Designing an antibody Fv against a DUF4440 domain-containing protein

The site on this DUF4440 domain-containing protein posed a problem of mixed chemistry. A helix presented aliphatic and aromatic side chains, while the neighbouring strands and loops carried charges of both signs. A binder had to cover the nonpolar surface without burying those charges unpaired.

Target sequence: MDKHPIEIQIEKADKAIMAEDFDTLLGIYTEDAVLVVEPGRNAKGKESIRAAFEAIAIYFKNGLQVRQNGMEILESGDTALVLANTEVTAPNMPVTERKATYVFNRTANGNWLCSIDNSYGHEIIS

Starting Fv: VH: QVQLVQSGAEVKKPGSSVKVSCKASGGDFFLSDFSWVRQAPGQGLEYLGWIPQFFRPIKYNEKFKGRVTITADKSTSTAYMELSSLRSEDTAVYYCARESLDFESGLLEEYWGQGTMVTVSS VL: DVVMTQSPLSLPVTLGQPASISCRSSQSEPQSKSSTFFYWFQQRPGQSPRRLIYKIYKRDSGVPDRFSGSGSGTDFTLKISRVEAEDVGVYYCMQEGENPSTFGQGTKLEIK

Structure prediction before any mutation:
Amino acid sequence: MDKHPIEIQIEKADKAIMAEDFDTLLGIYTEDAVLVVEPGRNAKGKESIRAAFEAIAIYFKNGLQVRQNGMEILESGDTALVLANTEVTAPNMPVTERKATYVFNRTANGNWLCSIDNSYGHEIIS
Amino acid sequence: QVQLVQSGAEVKKPGSSVKVSCKASGGDFFLSDFSWVRQAPGQGLEYLGWIPQFFRPIKYNEKFKGRVTITADKSTSTAYMELSSLRSEDTAVYYCARESLDFESGLLEEYWGQGTMVTVSS
Amino acid sequence: DVVMTQSPLSLPVTLGQPASISCRSSQSEPQSKSSTFFYWFQQRPGQSPRRLIYKIYKRDSGVPDRFSGSGSGTDFTLKISRVEAEDVGVYYCMQEGENPSTFGQGTKLEIK
């Protein structure tokens, strides 16, 4: 059964996050992508996103585990909105479910890249 | 300078409750958590619980099953610990601690409040 | 609960001499991988605790390099290469690999 190309990108990103392979991870983002690091704090661009993931890895004591537990993809042309239930855990932490929102854009080559990575969903609304 | 300032000492009767506050100031707290630890007179340290700033699930020491409640107020940067159904063995100094990541250096830093003495006596 | 056992419980040391404190965990591989979630704390007389070491061997900000941590599995050690007068206090190991986090019973370091 063939997966949506965006699902393949998210799986690649999840594996890279857990392996702390930030070179591979950054390949799934557009050049000017925005990552929500925590509510009220964003990282813009690949250099800032790398720094954010390095900090996140330290916070989770190098034991972050991520799993997608449900996903809906709304595709319109070269833009896709992704709504996902993302499970996050680490050693000595409860499993936490986040309602994540991603925006992916299809490049001229046909590849889907993430332009907005908001793992906190509506929690970013102050 | 980063400071954690706790509420003042309290004298309580058995069966009552106490709520200790811990206000953090003087820093840009990034990926930050609060912890609560107590120390009975002449004894070692005992962990009560932990509240992450943005990851919602609070982790409690189950020894206190249903008696401890940890909350936080993001707008005032204040954490709270409430211990109910107090017993004489709950007499202790209660400490808050906060771990934060320094975004500039990438180093983990930990800060402690001054402690709050809670005395439970009839 | 994971029991953390410190040795010795009382440690008189001559100024300028080395000191060593052992800590043994009752579980060899905490659920969360023990090497990441092991700490040393110092509590000077009349003061709040202060973290010295995290991740077994990493010094917290402002901790002098005469403090070092080591260990693996169930056995961990804090060393002070040259004891100074300001090092007087109680030292605690702690694990954060299993809930609840638990501390050792403490080692009182004194200048003899």
């Amino acid at each position: 059964m063939d997966k949506h190309p965006i699902e393949i990108q998210i799986e690649k990103a999840d594996k890279a996050i857990m392996a702390e392979d930030f070179d591979t991870l950054l390949g799934i983002y557009t050049e000017d992508a925005v990552l929500v690091v925590e509510p009220g704090r964003n990282a813009k661009g690949k250099e800032s996103i790398r720094a954010a993931f390095e900090a996140i890895a330290i916070y989770f004591k190098n034991g972050l585990q991520v799993r997608q537990n449900g996903m809906e993809i709304l595709e319109s042309g070269d833009t896709a909105l992704v709504l996902a239930n993302t499970e996050v855990t680490a050693p000595n932490m409860p499993v936490t479910e986040r309602k994540a929102t991603y925006v992916f854009n299809r490049t001229a080559n046909g590849n889907w890249l993430c332009s907005i990575d908001n793992s906190y969903g509506h929690e970013i609304i102050s | 300078q980063v400071q954690l300032v706790q509420s003042g000492a309290e004298v309580k009767k058995p069966g009552s409750s106490v709520k200790v506050s811990c206000k953090a100031s003087g820093g840009d707290f990034f990926l930050s958590d609060f912890s609560w630890v107590r120390q009975a007179p002449g004894q070692g340290l005992e962990y009560l619980g932990w509240i992450p700033q943005f990851f919602r699930p609070i982790k409690y020491n189950e020894k206190f099953k249903g008696r401890v409640t940890i909350t936080a107020d993001k707008s005032t940067s204040t954490a709270y610990m409430e211990l109910s159904s107090l017993r004489s063995e709950d007499t202790a100094v209660y400490y808050c601690a906060r771990e934060s990541l320094d975004f500039e250096s990438g180093l983990l830093e930990e800060y402690w409040g001054q402690g709050t003495m809670v005395t439970v006596s009839s | 609960d994971v029991v953390m056992t410190q040795s010795p419980l009382s440690l008189p040391v001559t100024l300028g001499q080395p000191a060593s404190i052992s800590c043994r965990s009752s579980q060899s591989e905490p659920q969360s991988k023990s090497s990441t979630f092991f700490y040393w704390f110092q509590q000077r007389p009349g003061q709040s605790p202060r973290r010295l070491i995290y991740k077994i061997y990493k010094r917290d900000s402002g901790v002098p390099d005469r403090f070092s941590g080591s260990g693996s599995g169930t056995d961990f050690t804090l060393k002070i290469s040259r004891v100074e007068a300001e090092d007087v206090g109680v030292y605690y190991c702690m694990q954060e690999g299993e809930n609840p986090s638990t501390f050792g019973q403490g080692t009182k370091l004194e200048i003899k």

Residues are numbered sequentially along each chain, not by an antibody convention. All structures and outcomes were computed, and none was confirmed by experiment. Each trial was made on the baseline, the best design up to that point.

Trial 1. Heavy-chain L101→V shortened a CDR-H3 side chain that lay against A55 and I58 of the target helix. With this mutation in the binder, predicted affinity rose, and the variant became the baseline. Valine kept target A55 and exchanged I58 for Y59, while light-chain Y39 gained contact with target K61. The compact branched side chain probably fitted the helix more closely.

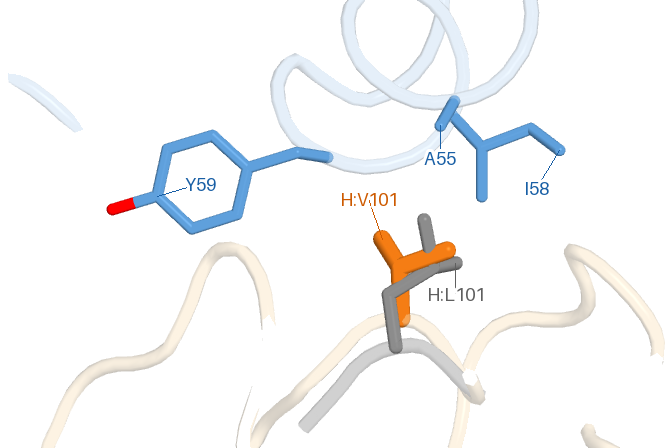
Heavy-chain L101→V is shown with target A55, I58 and Y59, the old side chain in gray, the new in orange and the target residues in blue. Throughout, dashed lines are the polar contacts of just the one model drawn; the text follows the consensus of the predictions, so the two can differ.

Trial 2. Light-chain E29→L replaced a CDR-L1 glutamate that had no persistent target contact. Relative to the baseline, predicted binding was essentially unchanged, and the mutation was not kept. Leucine found no partner either, which suggested that this position mattered little, although some contacts formed elsewhere on the light chain.

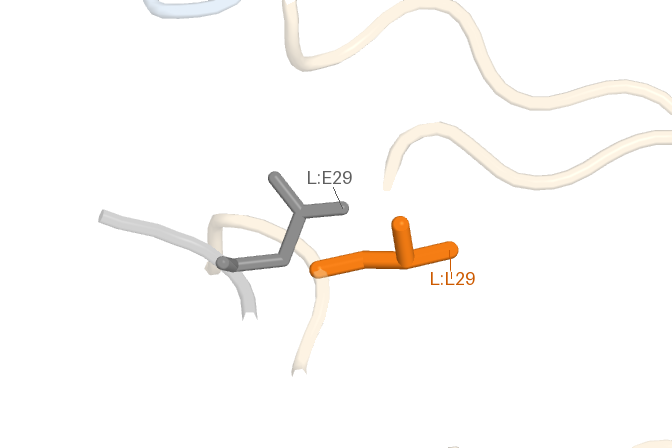
Light-chain E29→L is shown, with no target residue close enough to draw.

Trial 3. Heavy-chain L31→T altered a CDR-H1 leucine that nestled among target E38, A55, I56 and Y59 and hydrogen-bonded to E38 through its backbone. Versus the baseline, the variant was predicted to bind far worse and was discarded. It could not be placed reliably on the target. Threonine, shorter and more polar, probably could not fill the largely nonpolar space that leucine had occupied.

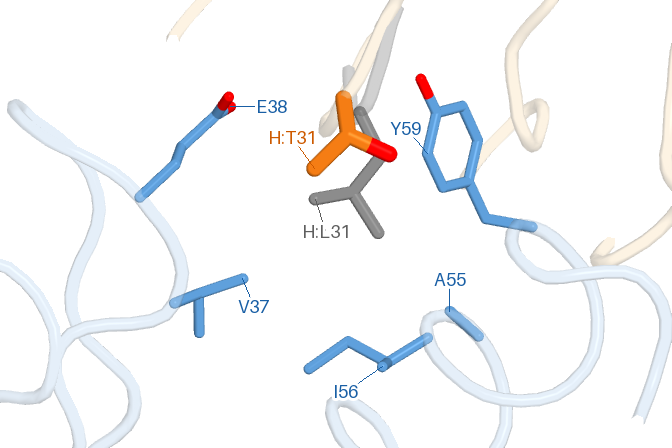
Heavy-chain L31→T is shown with target V37, E38, A55, I56 and Y59.

Trial 4. Heavy-chain P57→L/G106→L was combined with light-chain G97→S. The proline had rested on target P94 and T96, heavy-chain G106 had grazed target I58, and the light-chain glycine had no regular partner. With these mutations, predicted affinity rose, and all were carried forward. The binder shifted: heavy-chain L57 met target M93 and P94, heavy-chain L106 met target E54 and A55, and the serine brushed target N92. Added nonpolar surface may have helped, but no mutation could be credited individually.

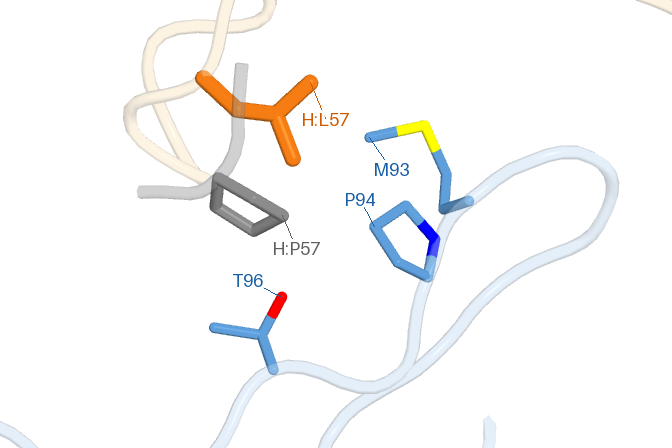
Heavy-chain P57→L is shown with target M93, P94 and T96.

Trial 5. Heavy-chain F55→Q/L108→Y was combined with light-chain Y39→E. The phenylalanine had contacted target F60, V88, T89, M93 and T96, the leucine target I58 and K61, and the light-chain tyrosine target K61. Relative to the baseline, modelled binding deteriorated, and the set was dropped. Heavy-chain Y108 kept the leucine's partners, but the glutamine and glutamate only skimmed the target. Lost aromatic packing was a plausible cause, though the effects were not separated.

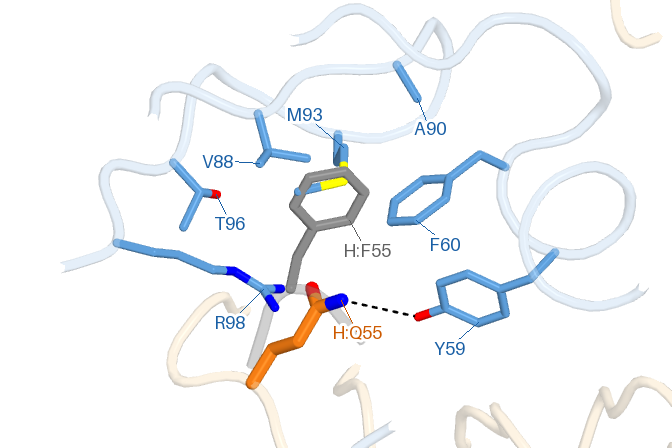
Heavy-chain F55→Q is shown with target residues including F60, V88, M93 and R98.

Trial 6. Heavy-chain F30→M/F54→P/L108→G changed all three heavy-chain CDRs. F30 had touched target V37, R41 and A55, and L108 target I58 and K61. F54 had lain against target Y59 and F60, its backbone hydrogen-bonded to target R98. Versus the baseline, the variant was predicted to bind far worse and was set aside. No dependable complex emerged. Proline might have distorted CDR-H2, and glycine removed a packing side chain, but the cause remained uncertain.

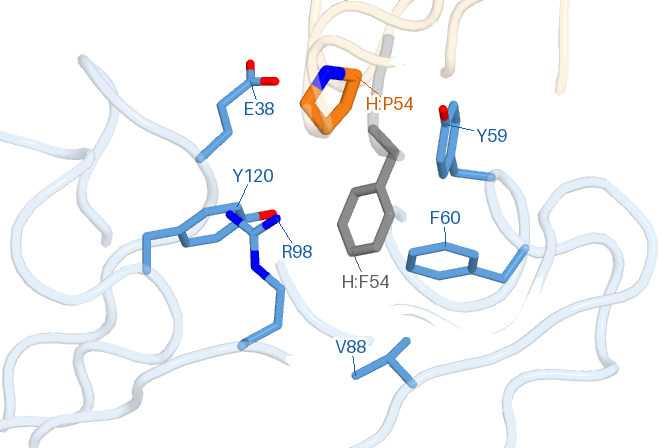
Heavy-chain F54→P is shown with target residues including Y59, F60 and R98.

Trial 7. Heavy-chain F30→M was made alone, replacing the ring beside target V37, R41 and A55. With methionine in place, predicted affinity rose, giving a new baseline. Methionine retained target R41 and A55, the heavy-chain L31 backbone regained a hydrogen bond to target E38, and heavy-chain F55 traded target T89 and T96 for R98 and Y120. A flexible side chain may have let CDR-H1 settle. The loss in trial 6 therefore probably involved one or both of the other mutations.

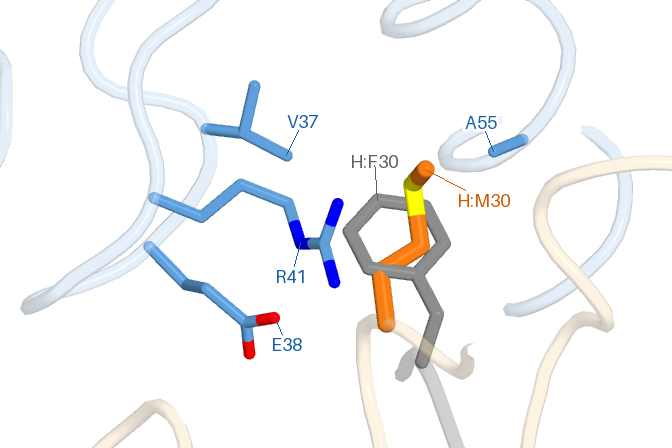
Heavy-chain F30→M is shown with target V37, E38, R41 and A55.

Trial 8. Heavy-chain S32→T added a methyl group to a CDR-H1 residue in marginal contact with target E38. Relative to the baseline, computed binding weakened, and serine was retained. Threonine grazed target Y59 instead, and CDR-H2 contacts rearranged, with heavy-chain L57 losing target M93. Branching next to heavy-chain L31 may have disturbed the adjoining loops.

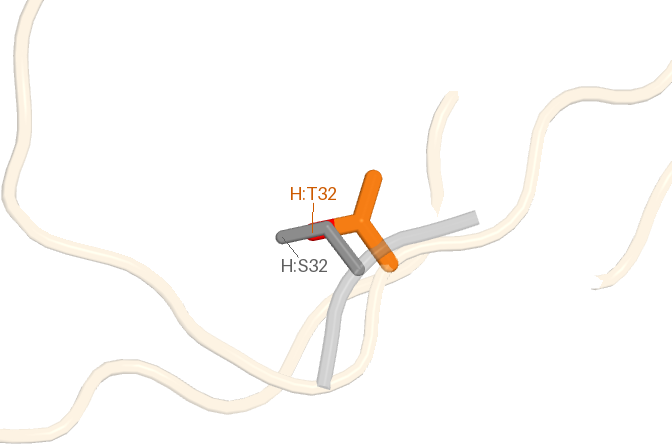
Heavy-chain S32→T is shown, with no target residue close enough to draw.

Trial 9. Light-chain N99→T changed a CDR-L3 residue with no lasting target contact. Versus the baseline, the variant was predicted to bind worse and was not adopted. Threonine also stayed clear of the target. Several heavy-chain contacts shifted, including the loss of L31 against target A55, but the contacts offered no direct explanation.

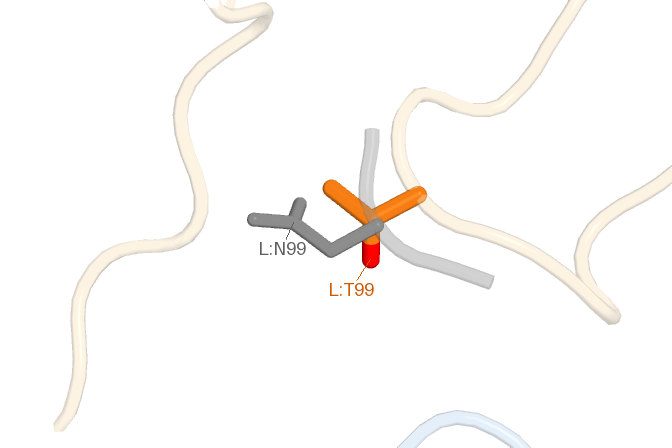
Light-chain N99→T is shown, with no target residue within drawing range.

Trial 10. Heavy-chain F55→L was combined with light-chain S34→G/E98→I. The phenylalanine had touched target F60, V88, M93, R98 and Y120, the serine target N62, and the glutamate nothing consistently. With these mutations, predicted affinity rose, and the set entered the baseline. Leucine kept only target F60 and M93, neither new light-chain residue engaged the target, and light-chain E96 gained a hydrogen bond to target N92. The mutated residues touched less than before, so the benefit may have been indirect, and its source was unresolved.

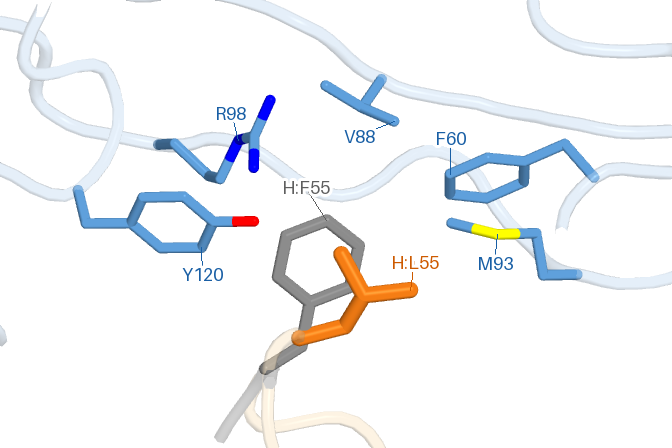
Heavy-chain F55→L is shown with target F60, V88, M93, R98 and Y120.

Trial 11. Light-chain K33→N removed a CDR-L1 charge that had no stable partner on the target. Relative to the baseline, predicted binding stayed about level, and lysine remained. Asparagine just reached target Q65, apparently too lightly to matter.

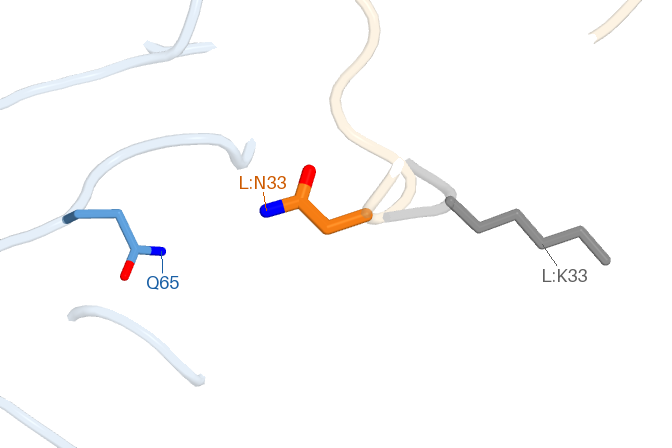
Light-chain K33→N is shown with target Q65.

Trial 12. Heavy-chain D33→S was combined with light-chain Q31→H/N99→T. The aspartate had leaned on target Y59 and hydrogen-bonded to it, while neither light-chain residue had a regular contact. The variant was predicted to bind about as well as the baseline, which stood. Serine preserved the hydrogen bond, histidine met target P91, and threonine remained unengaged. Since light-chain N99→T alone had been unfavorable on an earlier baseline, opposing effects may have cancelled.

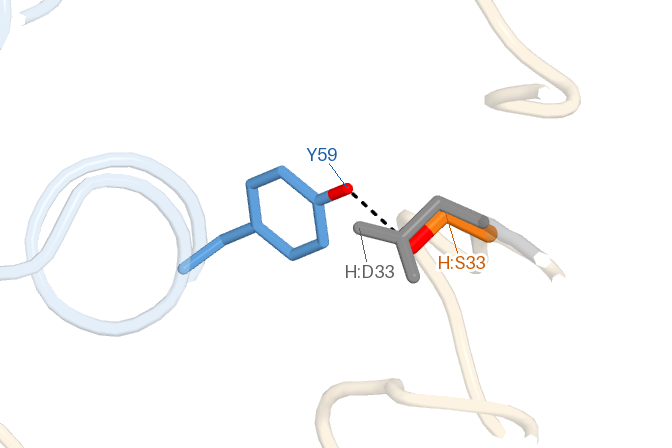
Heavy-chain D33→S is shown with target Y59.

Trial 13. Heavy-chain D28→S replaced a CDR-H1 aspartate that formed a salt bridge with target R41. With serine in the binder, predicted affinity held, and the baseline was left as it was. The bridge disappeared, and serine made no lasting contact. The ion pair probably contributed little, as is common when water competes for both charges.

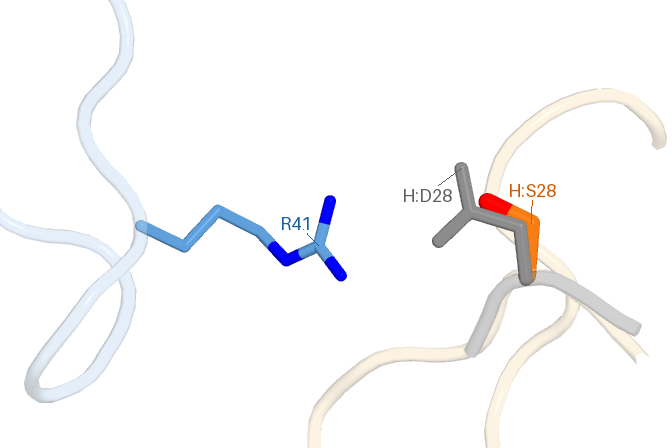
Heavy-chain D28→S is shown with target R41.

Trial 14. Heavy-chain L108→W enlarged the CDR-H3 residue lying against target I58 and K61. Relative to the baseline, modelled binding deteriorated sharply, and leucine was kept. Tryptophan touched target I58 and Y59 but not K61, which also lost its salt bridge to heavy-chain E99. The bulky indole probably disrupted the arrangement around that lysine.

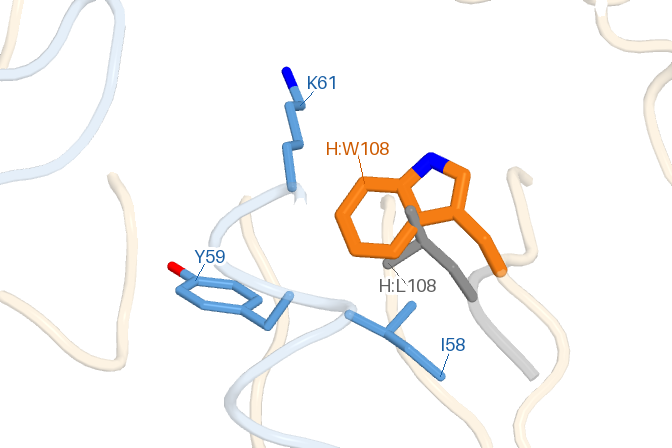
Heavy-chain L108→W is shown with target I58, Y59 and K61.

Trial 15. Heavy-chain M30→I/L108→I was combined with light-chain Y54→R. The methionine had contacted target R41 and A55, the leucine target I58 and K61, and the framework tyrosine target K61. Versus the baseline, the variant was predicted to bind far worse and was rejected. Heavy-chain I30 added target E38, but target K61 lost its packing against heavy-chain position 108 and light-chain positions 39 and 54. Uncovering the lysine while introducing a like charge was a likely cause, although no mutation was tested alone.

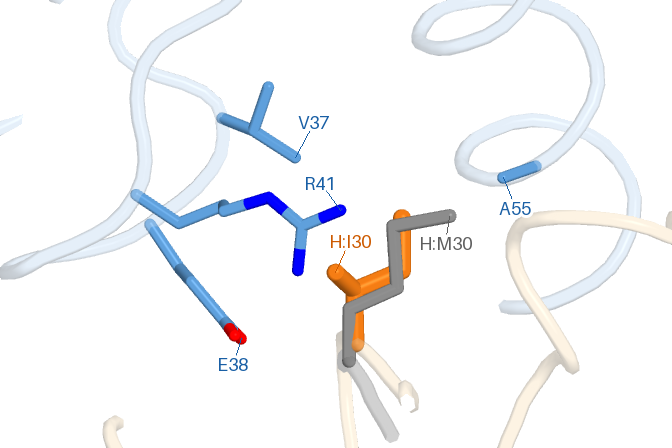
Heavy-chain M30→I is shown with target V37, E38, R41 and A55.

Trial 16. Heavy-chain L55→F/K59→G/F103→Y altered CDR-H2 and CDR-H3. The leucine had touched target F60 and M93, the lysine had hydrogen-bonded to the backbone of target N92, and the phenylalanine had rested on target R41. With these mutations, predicted affinity fell steeply, and none was kept. Heavy-chain F55 added target V88, the glycine lost the hydrogen bond, and the tyrosine moved to target A51, A52 and the S48 backbone. Earlier baselines had accommodated heavy-chain F55, so the other mutations were the likelier, though unproven, causes.

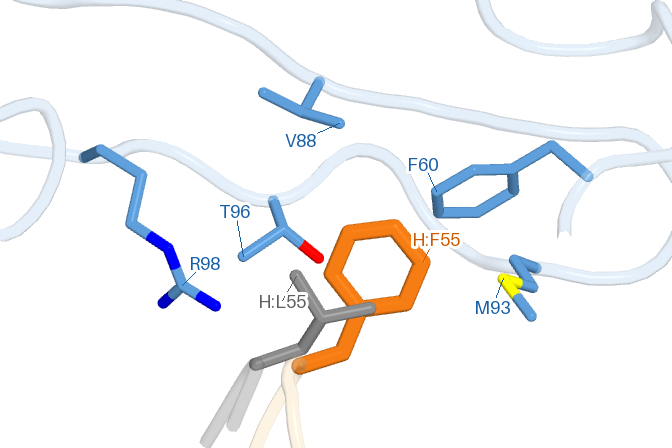
Heavy-chain L55→F is shown with target F60, V88, M93, T96 and R98.

The best design was the one from trial 10, which was predicted to bind far better than the starting Fv and had a confidently modelled interface. It carried heavy-chain F30→M/F55→L/P57→L/L101→V/G106→L and light-chain S34→G/G97→S/E98→I.

Final Fv: VH: QVQLVQSGAEVKKPGSSVKVSCKASGGDFMLSDFSWVRQAPGQGLEYLGWIPQFLRLIKYNEKFKGRVTITADKSTSTAYMELSSLRSEDTAVYYCARESVDFESLLLEEYWGQGTMVTVSS VL: DVVMTQSPLSLPVTLGQPASISCRSSQSEPQSKGSTFFYWFQQRPGQSPRRLIYKIYKRDSGVPDRFSGSGSGTDFTLKISRVEAEDVGVYYCMQESINPSTFGQGTKLEIK

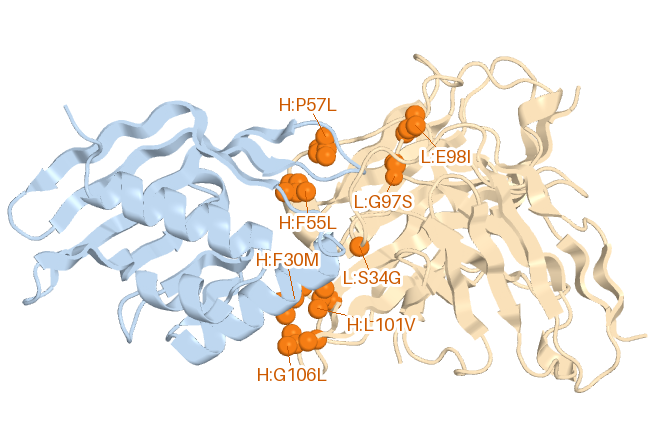
The final complex is shown with the target in pale blue, the binder in pale orange and the side chains that differ from the start as orange spheres.

The predictions favored medium-sized nonpolar side chains along the target helix from A55 to Y59. The evidence was clearest for heavy-chain M30, L31, V101 and L108, each supported by a single-mutation comparison. Heavy-chain W50, F54, L55 and L57 extended this nonpolar cover across target F60, M93 and P94, although their individual contributions were not isolated.

Among the target's charges, K61 appeared to matter most. The favored design paired it with heavy-chain E99 and surrounded it with heavy-chain L108 and the aromatic light-chain F37, Y39 and Y54. Hydrogen bonds from heavy-chain D33 to target Y59 and from heavy-chain K59 to target N92 also remained, whereas the salt bridge to target R41 seemed dispensable.

The predictions argued against a small polar residue at heavy-chain 31, branching at heavy-chain 32, a bulky ring at heavy-chain 108, and combinations that stripped the packing from target K61. Overall, they favored a close fit over larger side chains or additional contacts.